Target, the protein-export chaperone SecB from Dysosmobacter: MNMENNCILKLNHLLFDEITFNRVNFKSKNDLQVEFGFAFNKRENGEFVSSIRIIGTKKDEYNFVVRASGYFQISEAVEDSDILIQQNAIAIVFPYIRSQISLLTAQPEVDPVILPPMNIAQMVKESIENQHKTESSTTN

Starting nanobody, numbered sequentially along its chain: EVQLVESGGGLVQAGESLRLSCAASGSLSSDDTLGWYRQPPGKQREGVAAIYYSFIRVYAESVKGRFAISKANAKNTVYLQMNSLRPEDTAVYYCKVTRDGVSYWGQGTQVTVSS

Co-folded model of the target and the binder:
Amino acid sequence: MNMENNCILKLNHLLFDEITFNRVNFKSKNDLQVEFGFAFNKRENGEFVSSIRIIGTKKDEYNFVVRASGYFQISEAVEDSDILIQQNAIAIVFPYIRSQISLLTAQPEVDPVILPPMNIAQMVKESIENQHKTESSTTN
Amino acid sequence: EVQLVESGGGLVQAGESLRLSCAASGSLSSDDTLGWYRQPPGKQREGVAAIYYSFIRVYAESVKGRFAISKANAKNTVYLQMNSLRPEDTAVYYCKVTRDGVSYWGQGTQVTVSS
């Protein structure tokens, strides 16, 4: 997403914290199951860390884990809620993980995994709503 | 339109397990988002777990490793397995289905965890 007026977030670093693939048997007929985890950590001076961890399991065949963290600086012009900031941050990180999973599963004897198009903002909203009153939500 | 009925709530001791069920009044498709939410006493409703596209699961950090969401494909039923329950898990638990941007909610089932 290349907008000239990126008014809320600047991505300073993107790190893959964890990339693993463990093959436990030959190709199976089992379905792939995937679990997403999201984490958000404030730092000092408007810095913000947004992370996605994705665990894939194909029973009796393989498992993988990919975790990425984006290090963001928040613009001084930001008046949006913490949820909107987190939604935007994770939407920036997600394509990198989606691509990495495709690369990780581009192997012999593995059906490639391409995650479907998703409303990642909705998934983050569902995950975050149990994290009441983040630091920047002072209007409560 | 989707009608949802939760069941399986009750009073349990900390450390025990409980399984919630949510029966849907029609076929659930792989494009539906299936989820569980809870409303603790005096607090806002919050997300607990969801399934996207029938195979992608997302959990709230506070329940990760303890709770598991699943779907019985042939029964149009969504489950929430809750293990190692804690007093802070006390809440009314709601089932949700989102289809084409429209959300449908159940009436809720009470879960109470005593210390």

Every structure and every change in binding described here is computed, not measured.

## Candidate 1: positions 55 and 98

F55V/T98P comes out far behind the starting design, the first parent, in the prediction. In the binder's CDR2, F55 rests against target V34 and P116 and shares a backbone hydrogen bond with V34, while T98 in CDR3 has no lasting contact. The candidate cannot be placed reliably on SecB. Valine may cover too little of the nonpolar patch, or proline may distort CDR3.

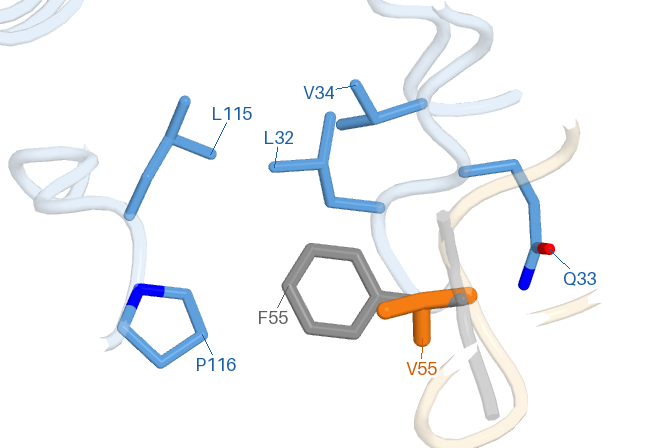
F55V laid onto the parent's pose, with the old side chain gray, the new one orange and target residues, including V34 and P116, blue. Throughout, dashed lines are the polar contacts of just the one model drawn; a bond that most other predictions lack is treated as absent in the text.

## Candidate 2: positions 57 to 59

R57E/V58S/Y59A is predicted to be strongly deleterious. In the parent, R57 pairs its backbone with target strand residues V34 and F36 and hydrogen-bonds to Q33. Binder V58 meets target F36 and F38, and binder Y59 lies against target E35. No dependable pose emerges, perhaps because strand pairing needs support from these side chains.

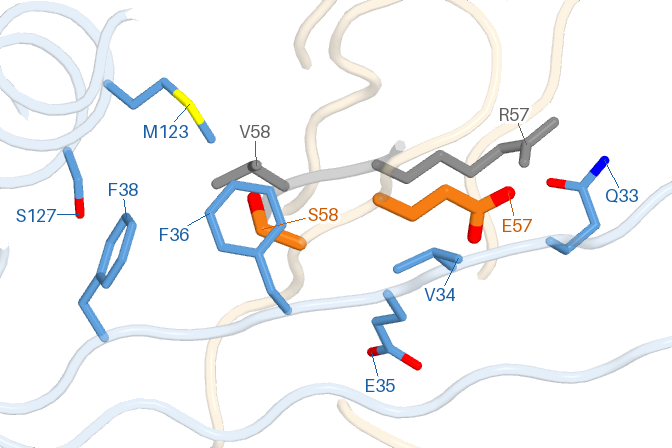
R57E/V58S with target Q33 to F36 and F38.

## Candidate 3: positions 52, 53 and 59

The calculation heavily disfavors Y52R/Y53F/Y59K. These CDR2 tyrosines contact target M123, P116 and E35 respectively, and Y53 also hydrogen-bonds to the backbone of target P117. Phenylalanine lacks the hydroxyl, and the other mutations exchange rings for flexible cations. Although lysine might seem a match for target E35, the binding mode becomes uncertain.

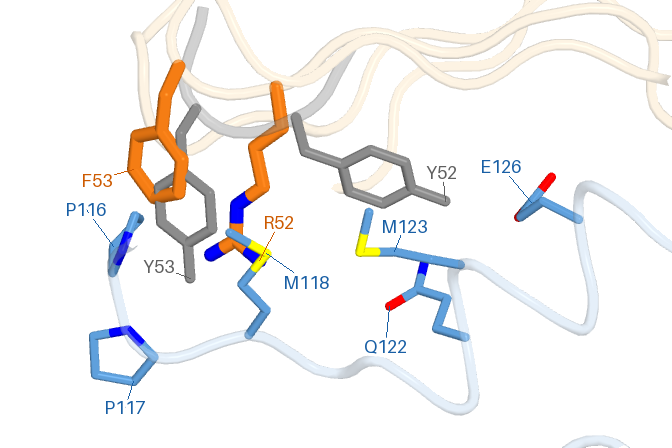
Y52R/Y53F laid onto the parent's pose, with target P116, P117 and M123.

## Candidate 4: positions 31, 54 and 55

D31A/S54G/F55I is predicted to impair binding greatly. Binder D31 in CDR1 has no persistent partner, and S54 only grazes target Q33. Removing the F55 ring from target V34 and P116 is therefore a plausible cause, but that mutation is not isolated and the new contacts cannot be assigned.

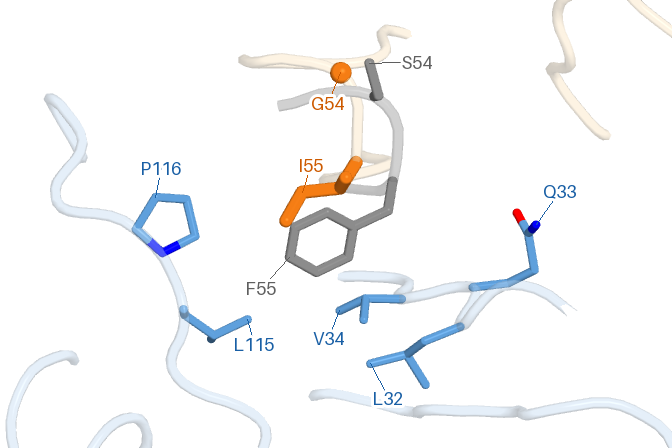
S54G/F55I beside target Q33, V34 and P116.

## Candidate 5: positions 55 to 57

F55I/I56V/R57H comes out behind in the prediction. The parent's I56 sits among target F36, P116 and M118, a hydrophobic group that valine probably fills less well. The flanking mutations remove the ring next to target V34 and the arginine that bonds to target Q33. Without a trustworthy pose, their effects cannot be separated.

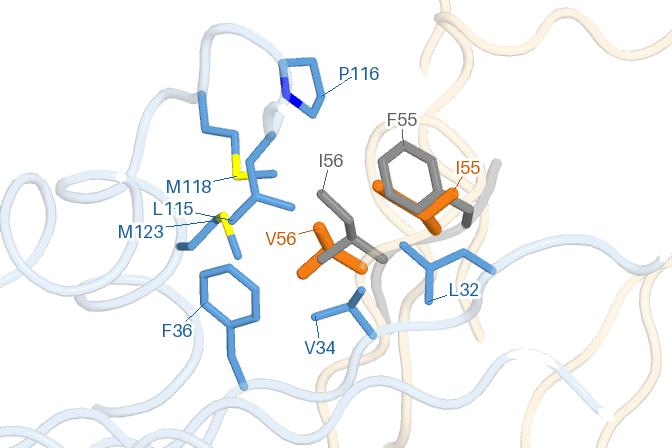
F55I/I56V among target V34, F36, P116 and M118.

## Candidate 6: positions 33, 54 and 55

T33I/S54G/F55Y is favored by the calculation and becomes the parent. Binder Y55 keeps both the backbone bond and the packing with target V34, and now leans on target L32 in place of P116. Binder I33, like the threonine before it, has no stable contact, G54 still brushes target Q33, and binder I56 loses its contact with target M118. Retaining an aromatic ring plausibly suits this patch, though the gain belongs to the mutations together.

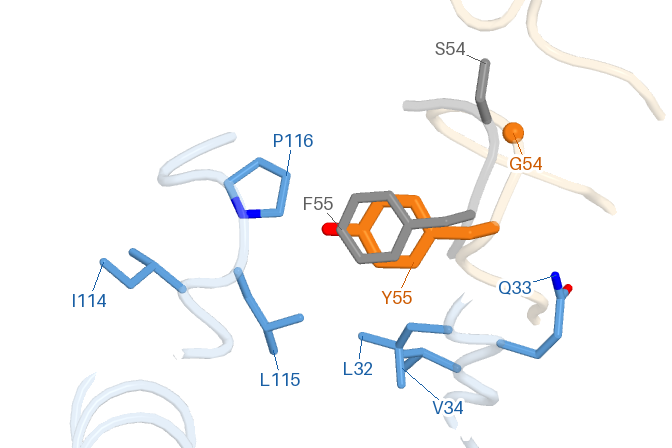
S54G/F55Y with target L32, Q33, V34 and P116.

## Candidate 7: positions 55 and 59

Y55L/Y59N falls far behind the new parent in the prediction. It takes one binder ring away from target L32 and V34 and another from target E35, leaving no well-defined complex. Leucine is still nonpolar, so any loss at position 55 may reflect shape, while asparagine offers less packing surface at 59.

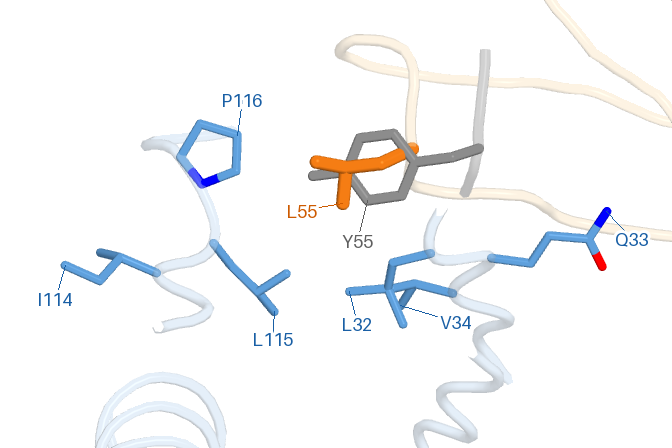
Y55L near target L32, V34 and P116.

## Candidate 8: positions 50 and 52

A50L/Y52V is predicted to be deleterious. Binder V52 still contacts target M123, as the tyrosine does, and binder L50 just reaches target M123 and S127, where alanine has no regular contact. The nanobody also shifts on the target. The added bulk may displace it, or may simply fail to make up for the missing ring.

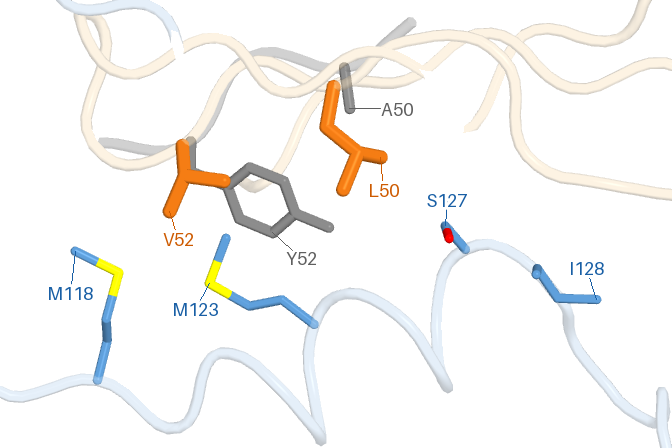
A50L/Y52V with target M118, M123 and S127.

## Candidate 9: positions 53 and 59

Y53Q/Y59F is strongly disfavored by the calculation. The parent's Y53 lies across target P116 and M118, and its Y59 against target E35. Proline and methionine are good partners for an aromatic face, which glutamine lacks. The hydroxyl at 59 may matter too, but the modelled pose is too uncertain to tell.

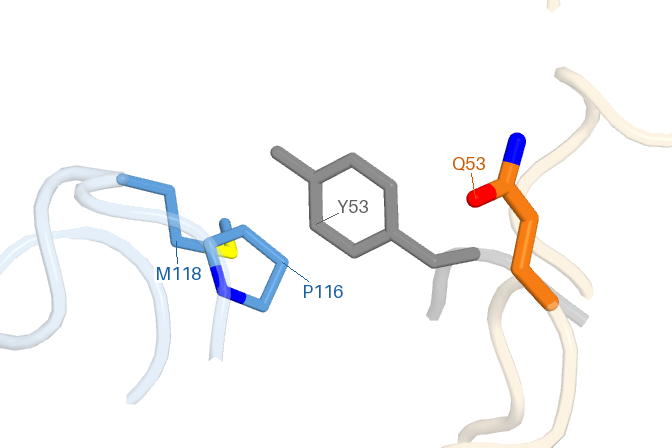
Y53Q laid onto the parent's pose, with target P116 and M118.

## Candidate 10: positions 54 and 103

G54D/S103D comes out far ahead in the prediction and is carried forward as the parent. Direct contacts do not explain the gain, since binder D54 only skims target Q33, as glycine does, and position 103 in CDR3 remains without a steady partner.

The pose moves, however, and engages the target helix more fully. Binder I33 now meets target Q122, binder A50 meets target E126, and binder Y52 hydrogen-bonds to the backbone of target M123. The aspartates may act indirectly, through loop conformation or overall charge.

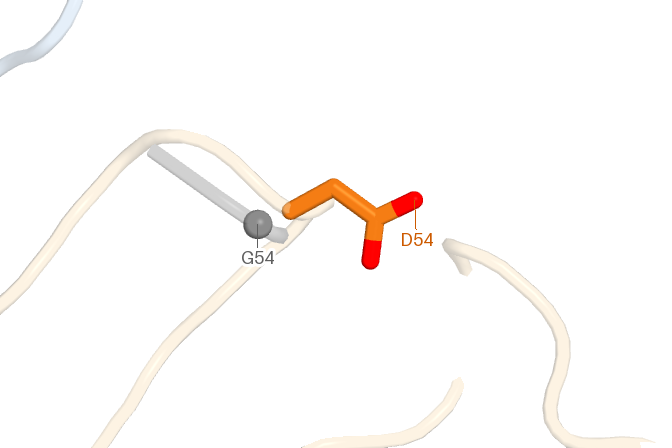
G54D, with no target residue near enough to be drawn.

## Candidate 11: positions 53, 55 and 59

Y53R/Y55D/Y59N is predicted to impair binding severely. In the parent, Y53 covers target P116 and M118 and bonds to the P117 backbone, while Y55 covers target L32 and V34 and Y59 adjoins target E35. The candidate finds no convincing pose, consistent with the cost of burying charges against nonpolar surfaces.

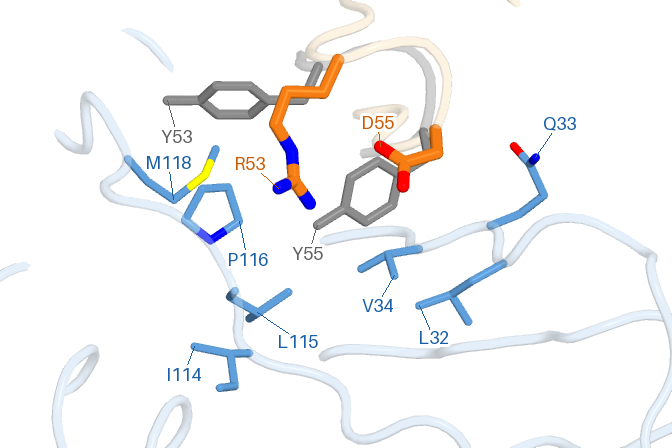
Y53R/Y55D laid onto the parent's pose, with target L32, V34, P116 and M118.

## Candidate 12: positions 52 and 58

The prediction puts Y52G/V58D far behind. Binder Y52 now spans target M118, M123 and E126, with hydrogen bonds to E126 and the M123 backbone. Glycine removes that side chain, while aspartate at 58 puts a charge where valine meets target F38. Either could explain why the complex is no longer well defined.

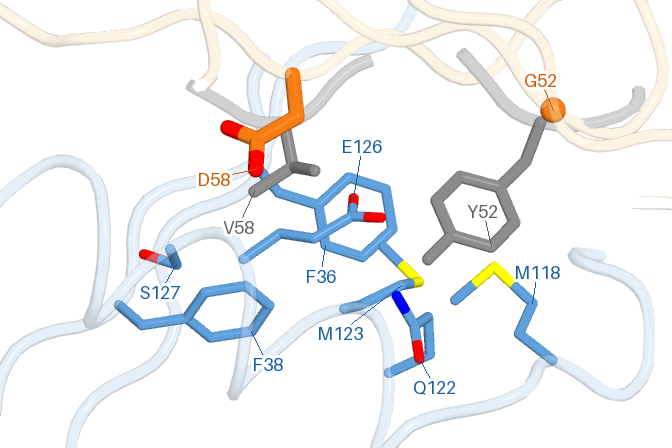
Y52G/V58D with target F38, M118, M123 and E126.

## Candidate 13: positions 28 and 54

L28I/D54G is predicted to be highly deleterious. Neither residue at binder position 28 holds a contact, and position 54 loses its faint touch on target Q33. Elsewhere, binder A50 parts from target E126 and binder E46 from target E129. The latter separation relieves a like-charge pairing, and binder K96 gains a salt bridge to target E126, but these apparently do not compensate. Together with candidate 10, this suggests that D54 helps set the pose, although it is never changed alone.

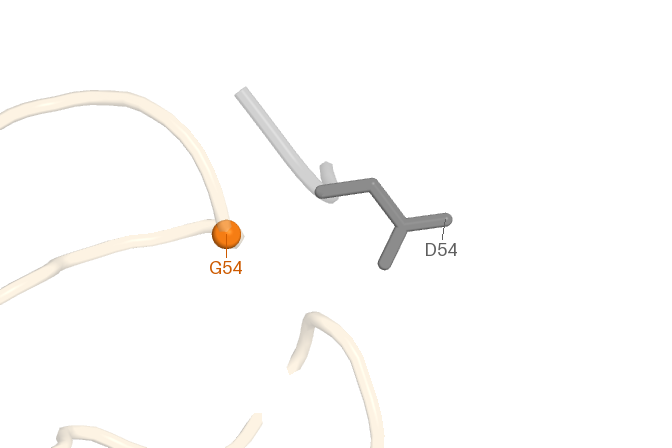
D54G, with no target residue within drawing range.

## Candidate 14: positions 33 and 55

The calculation disfavors I33T/Y55I by a wide margin. Binder I33 now lies against target Q122, so restoring threonine may sacrifice useful packing. At 55, a branched side chain replaces the ring beside target L32 and V34. As with every isoleucine tried there, no reliable pose results.

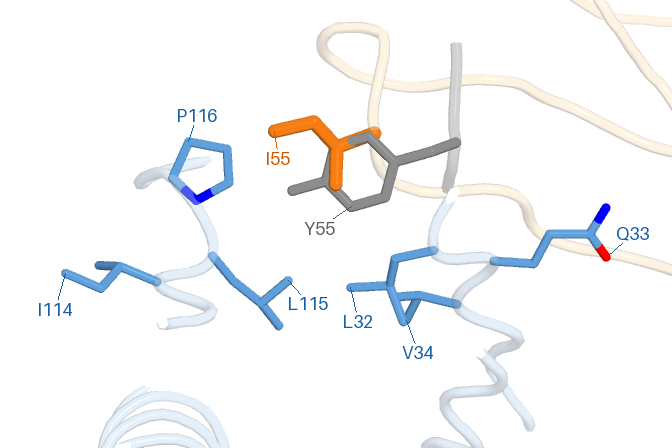
Y55I beside target L32, V34 and P116.

## Candidate 15: positions 55 and 56

Y55G/I56P comes out far behind in the prediction. Glycine gives up the binder's packing with target L32 and V34, and proline replaces an isoleucine nestled among target V34, F36, P116 and M118. Both are poor strand formers and may also upset the backbone pairing, though the candidate's placement is unresolved.

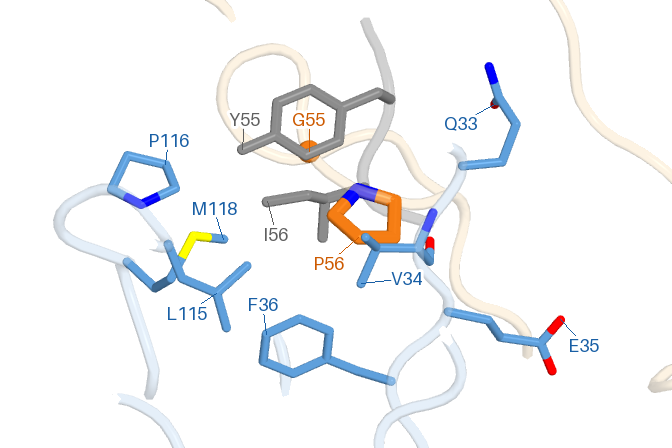
Y55G/I56P laid onto the parent's pose, with target V34, F36, P116 and M118.

## What SecB wants from a binder

The best design is candidate 10, which carries T33I/S54D/F55Y/S103D relative to the start. It is predicted to bind far better than the starting nanobody, and its interface is modelled with confidence.

Final sequence: EVQLVESGGGLVQAGESLRLSCAASGSLSSDDILGWYRQPPGKQREGVAAIYYDYIRVYAESVKGRFAISKANAKNTVYLQMNSLRPEDTAVYYCKVTRDGVDYWGQGTQVTVSS

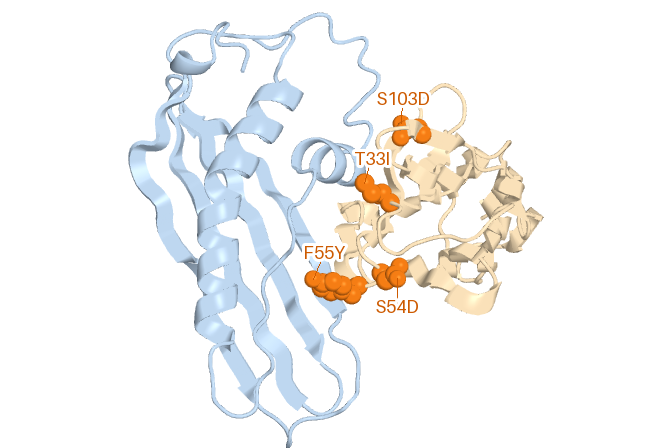
The final complex, with the target pale blue, the binder pale orange and side chains that differ from the start as orange spheres.

The predictions favor a CDR2 that pairs with target V34 and F36 through the backbone of binder positions 55 and 57, surrounded by aromatic and aliphatic side chains. Tyrosine is favored at 52 against target M118, M123 and E126, at 53 against P116 to M118, at 55 against L32 and V34, and at 59 against E35. Binder I56 and V58 supply nonpolar surface for target F36 and F38, and binder R57 bonds to target Q33.

Polar contacts extend this core in the final model. Binder Y37 bonds to target E126, binder T98 to target Q122, and framework residues including R38, E46 and S62 engage target E129 and N130. The calculation also favors keeping binder I33, D54 and D103, although the aspartates make little or no direct contact.

Candidates that replace the CDR2 rings with small, aliphatic or charged side chains, put polar residues at 58, or bring glycine and proline into the paired strand are disfavored. Because every candidate combines mutations, each preference at a single position remains an inference.